Researcher: The binder covers a largely nonpolar patch of the target, formed by two helical stretches and a loop, with charged residues at its rim. The target is a STAS/SEC14 domain-containing protein from Hymenobacter, possibly just one domain of it, and the binder is an 84-residue minibinder.

Target: MPPSLYFENPAGRLLADAQGFVRLEWLPGSGDGAAVRAVFEQALVLLTSTGWLRMLINQQHLTPFTPEIVQWLLTDWFPRATGPGYYRWGAILSADNVFARLATTDMVGQARAQHQMLYQYFEEEPAAINWLLSQY

Starting binder: NNRRRREREALKRFMEYLLGIIERRMRLSKGDKKKRRKVLADTKEAYENFQKLLEKTGDGETKENIREFLRSLEITLEELEKLQ

A model of the two together, with the target as the first chain:
């Protein structure tokens, strides 16, 4: 069964994968901060409405988030999205853009330390999905 | 003129943000050779990308800001390479 498109804007798209995880695909960026925030807000809605704990996050085409977006994620979004019984595992397809990779690796490290998120980086989707589905 | 100033200021803030990230990763890599190799490789890649940006940049003030950032990265790279 192909994944179902849930939401799309200029910054990214969200799909529901019947295997039990959300797919977040970042698009090459003309999106402003509002478009990026909207993707995260809709990801939260989809995760909570499904009860799913897992995301596959494609950052291959990601351009760097602004420092303001990163601060908002760490101080507002992650506290609302995580915790016992909530979003816990993210499999990330690594960004091609080094600046996006630097910024998101740093942010992910802070999310792990502050919010108990478990992220893993991958170069290929099959390995990412296998890892994601083996997490308990 | 105002657009050019805003673009120059935005790039400067982004370079300062990147320096903060790299410094934090360097501190957090202490005692971990694998993490240190990764931050070294990423810092080298960032350096190469900004060298290319410098070559394509016509604005003199923007060029100088990029040169200053590259000098900061050179210091960081020297420090990371000493710990190899």
């Amino acid at each position: 069964m192909p994944p179902s498109l849930y939401f799309e804007n200029p910054a990214g798209r969200l799909l529901a994968d019947a295997q039990g995880f959300v797919r977040l695909e970042w698009l090459p960026g003309s999106g402003d901060g509002a478009a990026v925030r909207a993707v995260f807000e809709q990801a939260l809605v989809l995760l909570t409405s499904t009860g799913w704990l897992r995301m596959l996050i494609n950052q291959q085409h990601l351009t760097p988030f602004t420092p303001e977006i990163v601060q908002w994620l760490l101080t507002d979004w992650f506290p609302r999205a995580t915790g016992p019984g909530y979003y816990r595992w993210g499999a990330i397809l690594s960004a091609d853009n080094v600046f996006a990779r630097l910024a998101t690796t740093d942010m992910v490290g802070q999310a792990r330390a502050q919010h108990q998120m478990l992220y893993q980086y991958f170069e290929e989707e099959p390995a990412a999905i296998n890892w994601l589905l083996s997490q308990y | 003129n105002n657009r050019r100033r805003r673009e120059r200021e935005a790039l400067k803030r982004f370079m300062e943000y990147l320096l903060g990230i790299i410094e934090r990763r360097m501190r957090l890599s202490k005692g971990d050779k694998k993490k240190r190799r990764k931050v070294l490789a990423d810092t080298k890649e960032a350096y190469e990308n900004f060298q290319k940006l410098l070559e394509k940049t016509g604005d003199g003030e923007t060029k100088e800001n990029i040169r200053e950032f590259l000098r900061s990265l050179e210091i960081t790279l020297e420090e990371l390479e000493k710990l190899q």

How do they fit together?

Modeller: Every structure and outcome here comes from computation, and none from measurement. On the binder's first helix, F14 and L18 meet target F99, Y17 meets P67, and I21, I22 and R25 lie against L102. On its second, A46, N49 and F50 also face F99. Binder R24 forms a salt bridge with target D106, while binder D42 and E45 pair with R101. Each trial is compared with the incumbent, the best design so far.

Researcher: The first trial changes D to E at position 42 and A to G at position 46, both in the second helix. What happens?

Modeller: It ranks about level, so the starting design stays. The longer acid keeps the salt bridge to target R101 and the contact with L102. Glycine lacks the methyl group that rested on target F99, and only grazes V98 and F99.

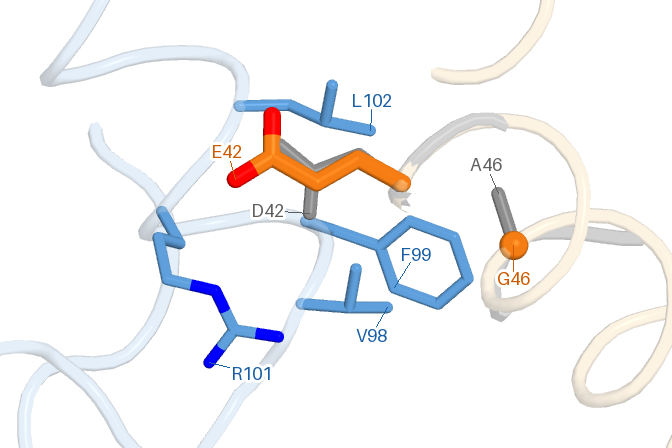
D to E at 42 and A to G at 46 near target V98, F99, R101 and L102, with old side chains gray, new ones orange and target residues blue. Throughout, dashed lines are the polar contacts of just the one model drawn; only those that persist from model to model count as bonds in the text.

Researcher: What about L to M at position 18, in the first helix, with A to S at position 46?

Modeller: That ranks far lower and is dropped. Both original residues touch target F99, but the variant cannot be placed reliably, so its contacts are unknown. A more flexible chain or a polar hydroxyl may suit that aromatic ring poorly, though neither is tested alone.

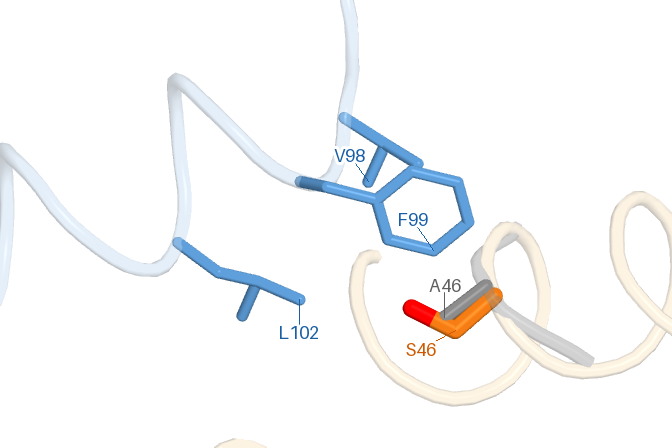
A to S at 46 near target V98, F99 and L102, with the variant laid onto the earlier design's pose.

Researcher: And R to Y at position 24, in the first helix, with N to I at position 49, in the second?

Modeller: The pair ranks lower and is set aside. Again the pose is uncertain. Tyrosine cannot supply arginine's charge to target D106, and isoleucine puts a branched group where asparagine met F99. Either could be responsible.

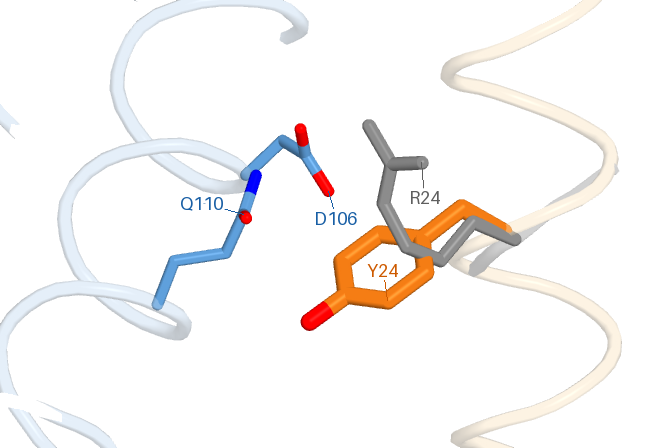
R to Y at 24 near target D106 and Q110, with the variant laid onto the earlier design's pose.

Researcher: Suppose we change N to L at position 49 and F to W at its neighbour, position 50?

Modeller: The starting design holds, as this variant ranks lower. Both positions originally contact target F99, and the new arrangement is too uncertain to interpret. Tryptophan may crowd the site, but that is a guess.

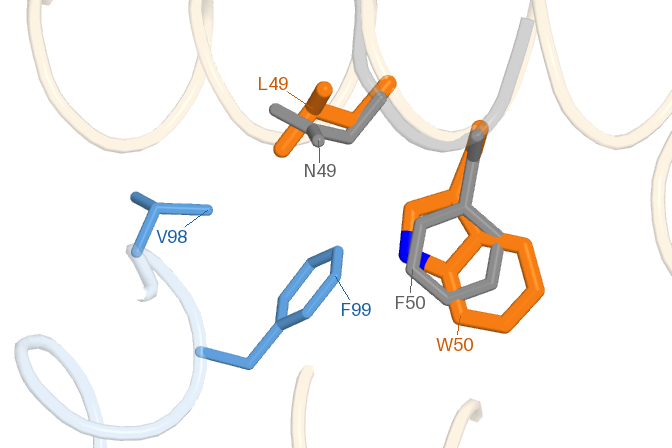
N to L at 49 and F to W at 50 beside target V98 and F99.

Researcher: Next come A to I at position 46 and F to S at position 50. How do they fare?

Modeller: They rank far higher and give us a new incumbent. Alanine reached only target F99, whereas isoleucine nestles among V98, F99 and L102. Serine hardly reaches F99. Elsewhere, binder R13 gains a salt bridge to target E68 and binder N49 now touches V98, while binder D42 loses both R101 and L102. Moving bulk from 50 to 46 plausibly fills the nonpolar patch better, but the credit belongs to the pair.

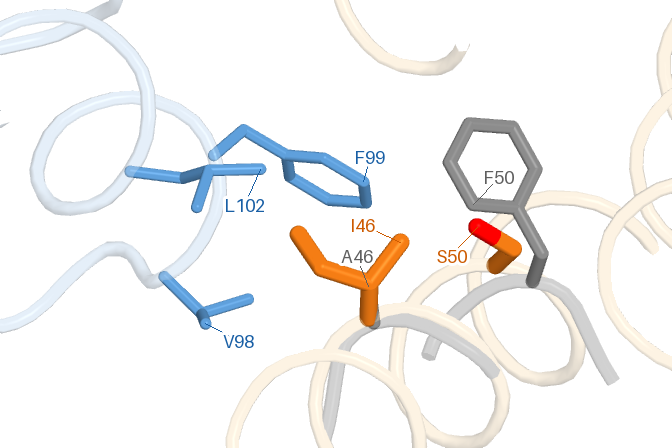
A to I at 46 and F to S at 50 beside target V98, F99 and L102.

Researcher: On that design, what does N to A at position 49 do?

Modeller: It ranks higher and is carried forward. Asparagine touched target V98 and F99, and alanine touches F99 alone, so added contact is not the explanation. Removing a polar amide from a greasy surface may help. A preference for something small would also fit the earlier isoleucine and leucine variants, though each had another substitution.

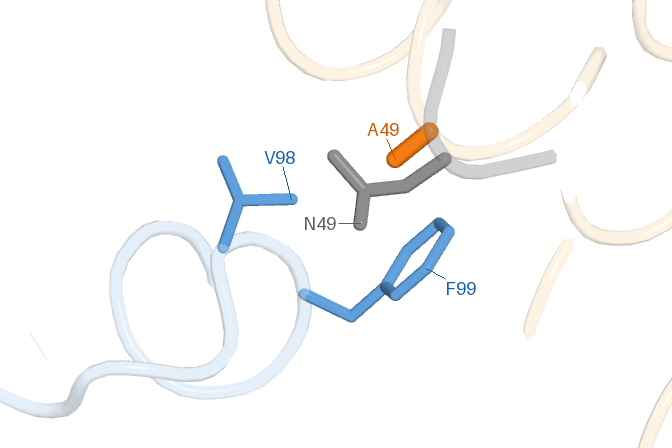
N to A at 49 next to target V98 and F99.

Researcher: What of T to I at position 76, in the third helix?

Modeller: The ranking is essentially unchanged, and threonine stays. Neither residue makes lasting contact with the target, so the extra nonpolar surface has no partner there.

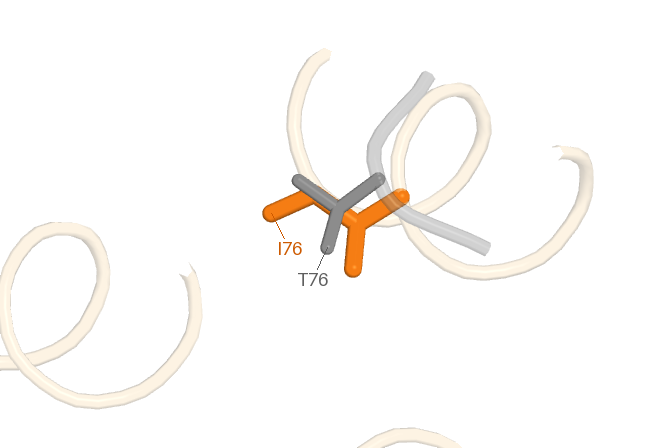
T to I at 76, with no target residue close enough to draw.

Researcher: How about F to I at position 14, in the first helix, plus I to Y at position 46?

Modeller: This ranks far lower, and neither is kept. Binder F14 lay against target P64 and F99, whereas isoleucine meets P64 and T66. Tyrosine at 46 keeps V98 and L102 but also loses F99. Binder F69 picks up F99, and binder I21 loses A103. Both substituted positions give up the same target ring, which probably contributes to the drop.

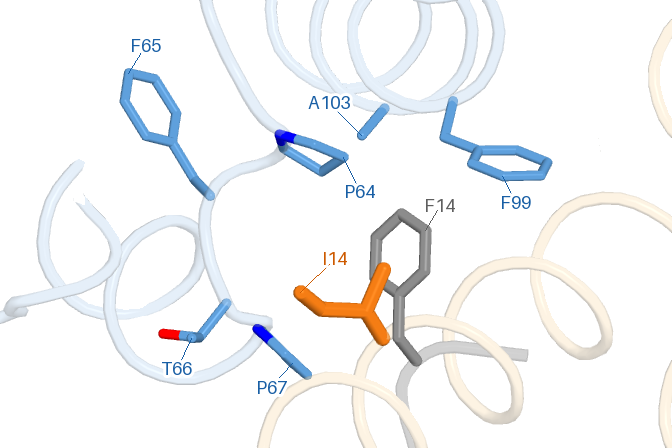
F to I at 14 near target P64, F65, T66, P67, F99 and A103.

Researcher: And E to Q at position 45 with I to H at position 46, side by side in the second helix?

Modeller: Those rank far lower and are discarded. The binder takes a different pose. Its Q45 hydrogen-bonds to target Q42 and touches target V45, while its H46 hydrogen-bonds to target Y6 and S49. The pair removes the charge that met R101 and the aliphatic group that filled the space by V98, F99 and L102, which may be why the original site is abandoned.

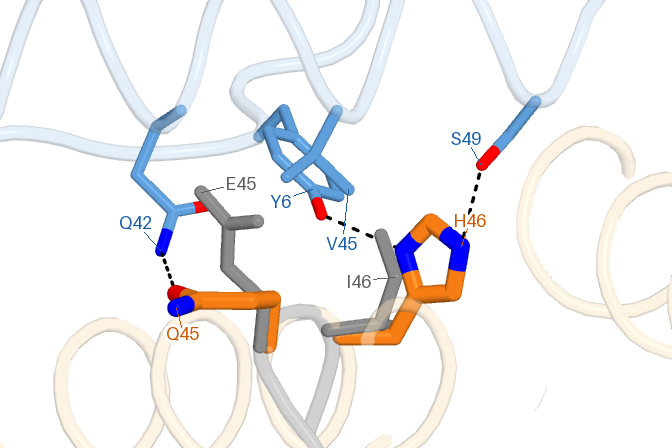
E to Q at 45 and I to H at 46 near target Y6, Q42, V45 and S49, with the old binder laid onto the new pose.

Researcher: What happens with F to M at position 14 alone?

Modeller: Methionine ranks lower, so phenylalanine remains. It keeps target P64 but loses F99, although binder Y17 gains V70. This isolates position 14 and suggests that a flat, rigid ring spans the gap from P64 to F99 better than a flexible chain.

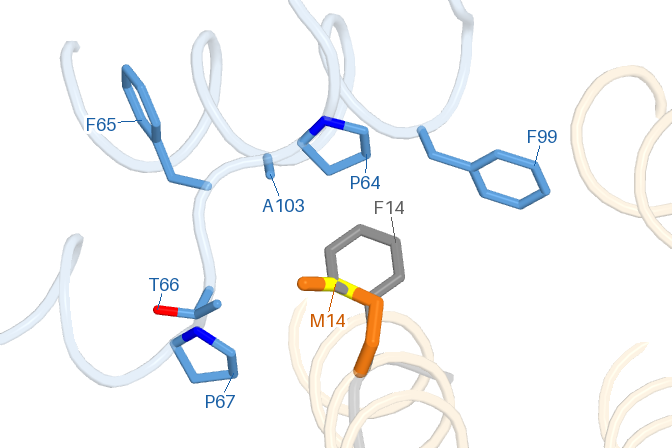
F to M at 14 near target P64, F65, T66, P67, F99 and A103.

Researcher: Now take Y to F at position 17, in the first helix, and D to I at position 42, in the second.

Modeller: Together they rank higher and become the incumbent. Without the hydroxyl, the ring at 17 keeps target P67 and adds V70. The aspartate at 42 no longer had a steady partner, whereas isoleucine reaches target V98 and L102. Both extend nonpolar contact, and their shares of the gain cannot be separated.

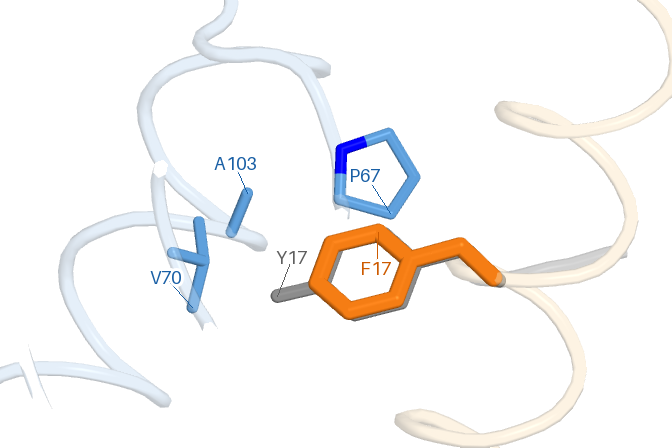
Y to F at 17 near target P67, V70 and A103.

Researcher: What does R to K at position 13, in the first helix, do?

Modeller: It ranks much the same, and arginine stays. Lysine preserves the salt bridge to target E68, so either positive side chain seems to serve.

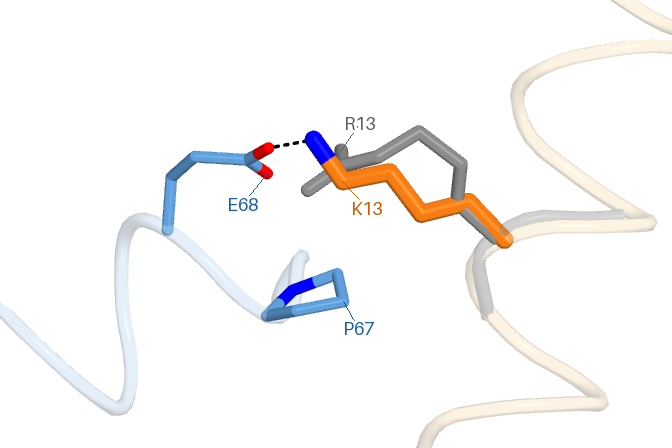
R to K at 13 near target P67 and E68.

Researcher: And R to K at position 13 combined with T to V at position 76?

Modeller: The result is another tie, leaving the incumbent in place. The bridge to target E68 persists, and valine, like threonine, has no stable target contact. Binder I21 loses A103 and binder I42 loses V98, without evident cost.

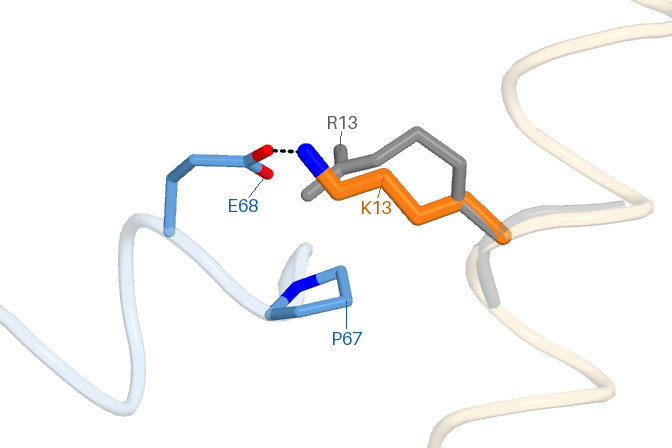
R to K at 13, in the variant also carrying T to V at 76, near target P67 and E68.

Researcher: How does S to D at position 72, in the third helix, compare?

Modeller: It ranks on a par and is not adopted. Neither side chain engages the target consistently, so the new charge has nothing there to pair with.

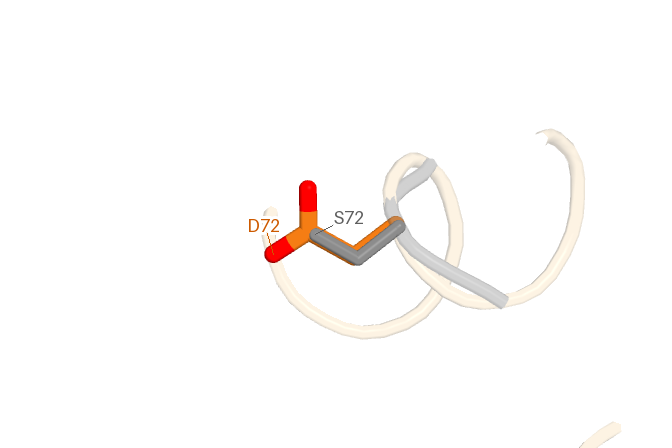
S to D at 72, with no target residue close enough to draw.

Researcher: What about R to A at position 8, in the first helix, with G to P at position 60, in the third?

Modeller: The ranking barely moves, so neither is kept. Both positions lack steady target contacts before and after. Binder I21 loses A103, again with no apparent penalty.

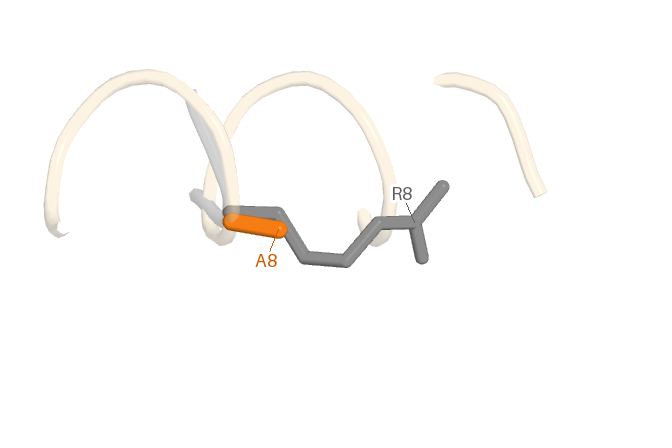
R to A at 8, with no target residue close enough to draw.

Researcher: And F to Y at position 14 with E to V at position 45?

Modeller: That combination ranks lower and is left behind. Like phenylalanine in the incumbent, tyrosine touches target P64 and P67, but it trades packing against F99 for a hydrogen bond to that residue's backbone. Valine keeps target V98 but cannot pair with R101, and binder I42 loses V98. The lost ring contact, the lost charge or both could account for it.

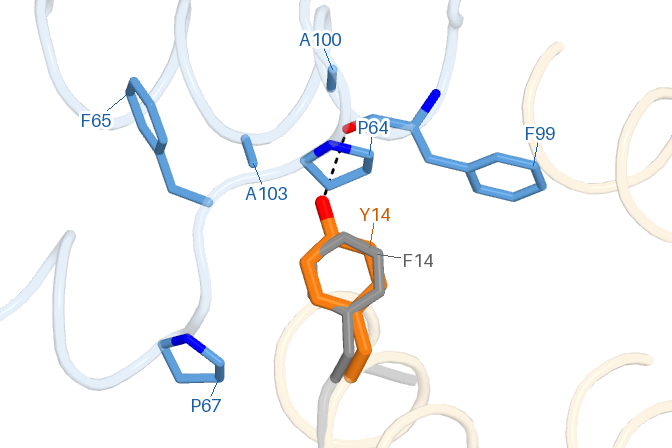
F to Y at 14 near target P64, F65, P67, F99, A100 and A103.

Researcher: Which design comes out best overall?

Modeller: The one carrying Y to F at 17, D to I at 42, A to I at 46, N to A at 49 and F to S at 50. It ranks far higher than the start, and its interface is predicted with confidence.

Final binder: NNRRRREREALKRFMEFLLGIIERRMRLSKGDKKKRRKVLAITKEIYEASQKLLEKTGDGETKENIREFLRSLEITLEELEKLQ

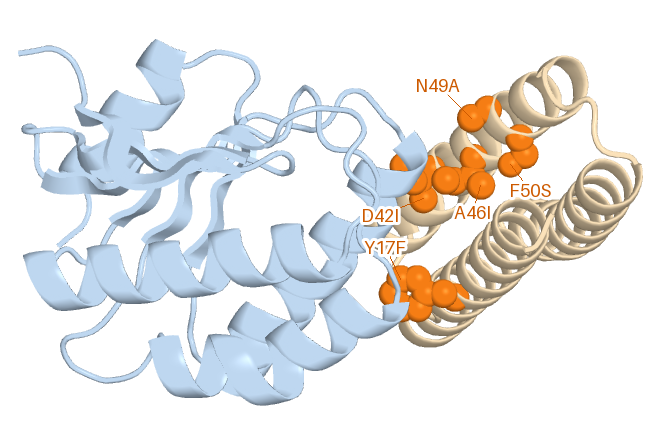
The final complex, with the target pale blue, the binder pale orange and side chains that differ from the start as orange spheres.

Researcher: So what does this target want from a binder?

Modeller: The predictions favor close nonpolar packing around target V98, F99 and L102. On the binder, that means isoleucine at 42 and 46, a small alanine at 49, and the aliphatic L18, I21 and I22, with serine at 50 accompanying the larger residue at 46. They favor phenylalanine at 14, spanning target P64, P67 and F99, and at 17, against P67 and V70.

At the rim, the favored design pairs arginine at 13 with target E68, where lysine also serves, R24 with D106, and E45 with R101. The case for keeping the charges at 24 and 45 rests on double substitutions, as does the case against tyrosine or histidine at 46 and larger residues at 49. The clearest thing to avoid is a substitution at 14 that gives up packing against F99. The substitutions tried away from the interface offer no predicted gain.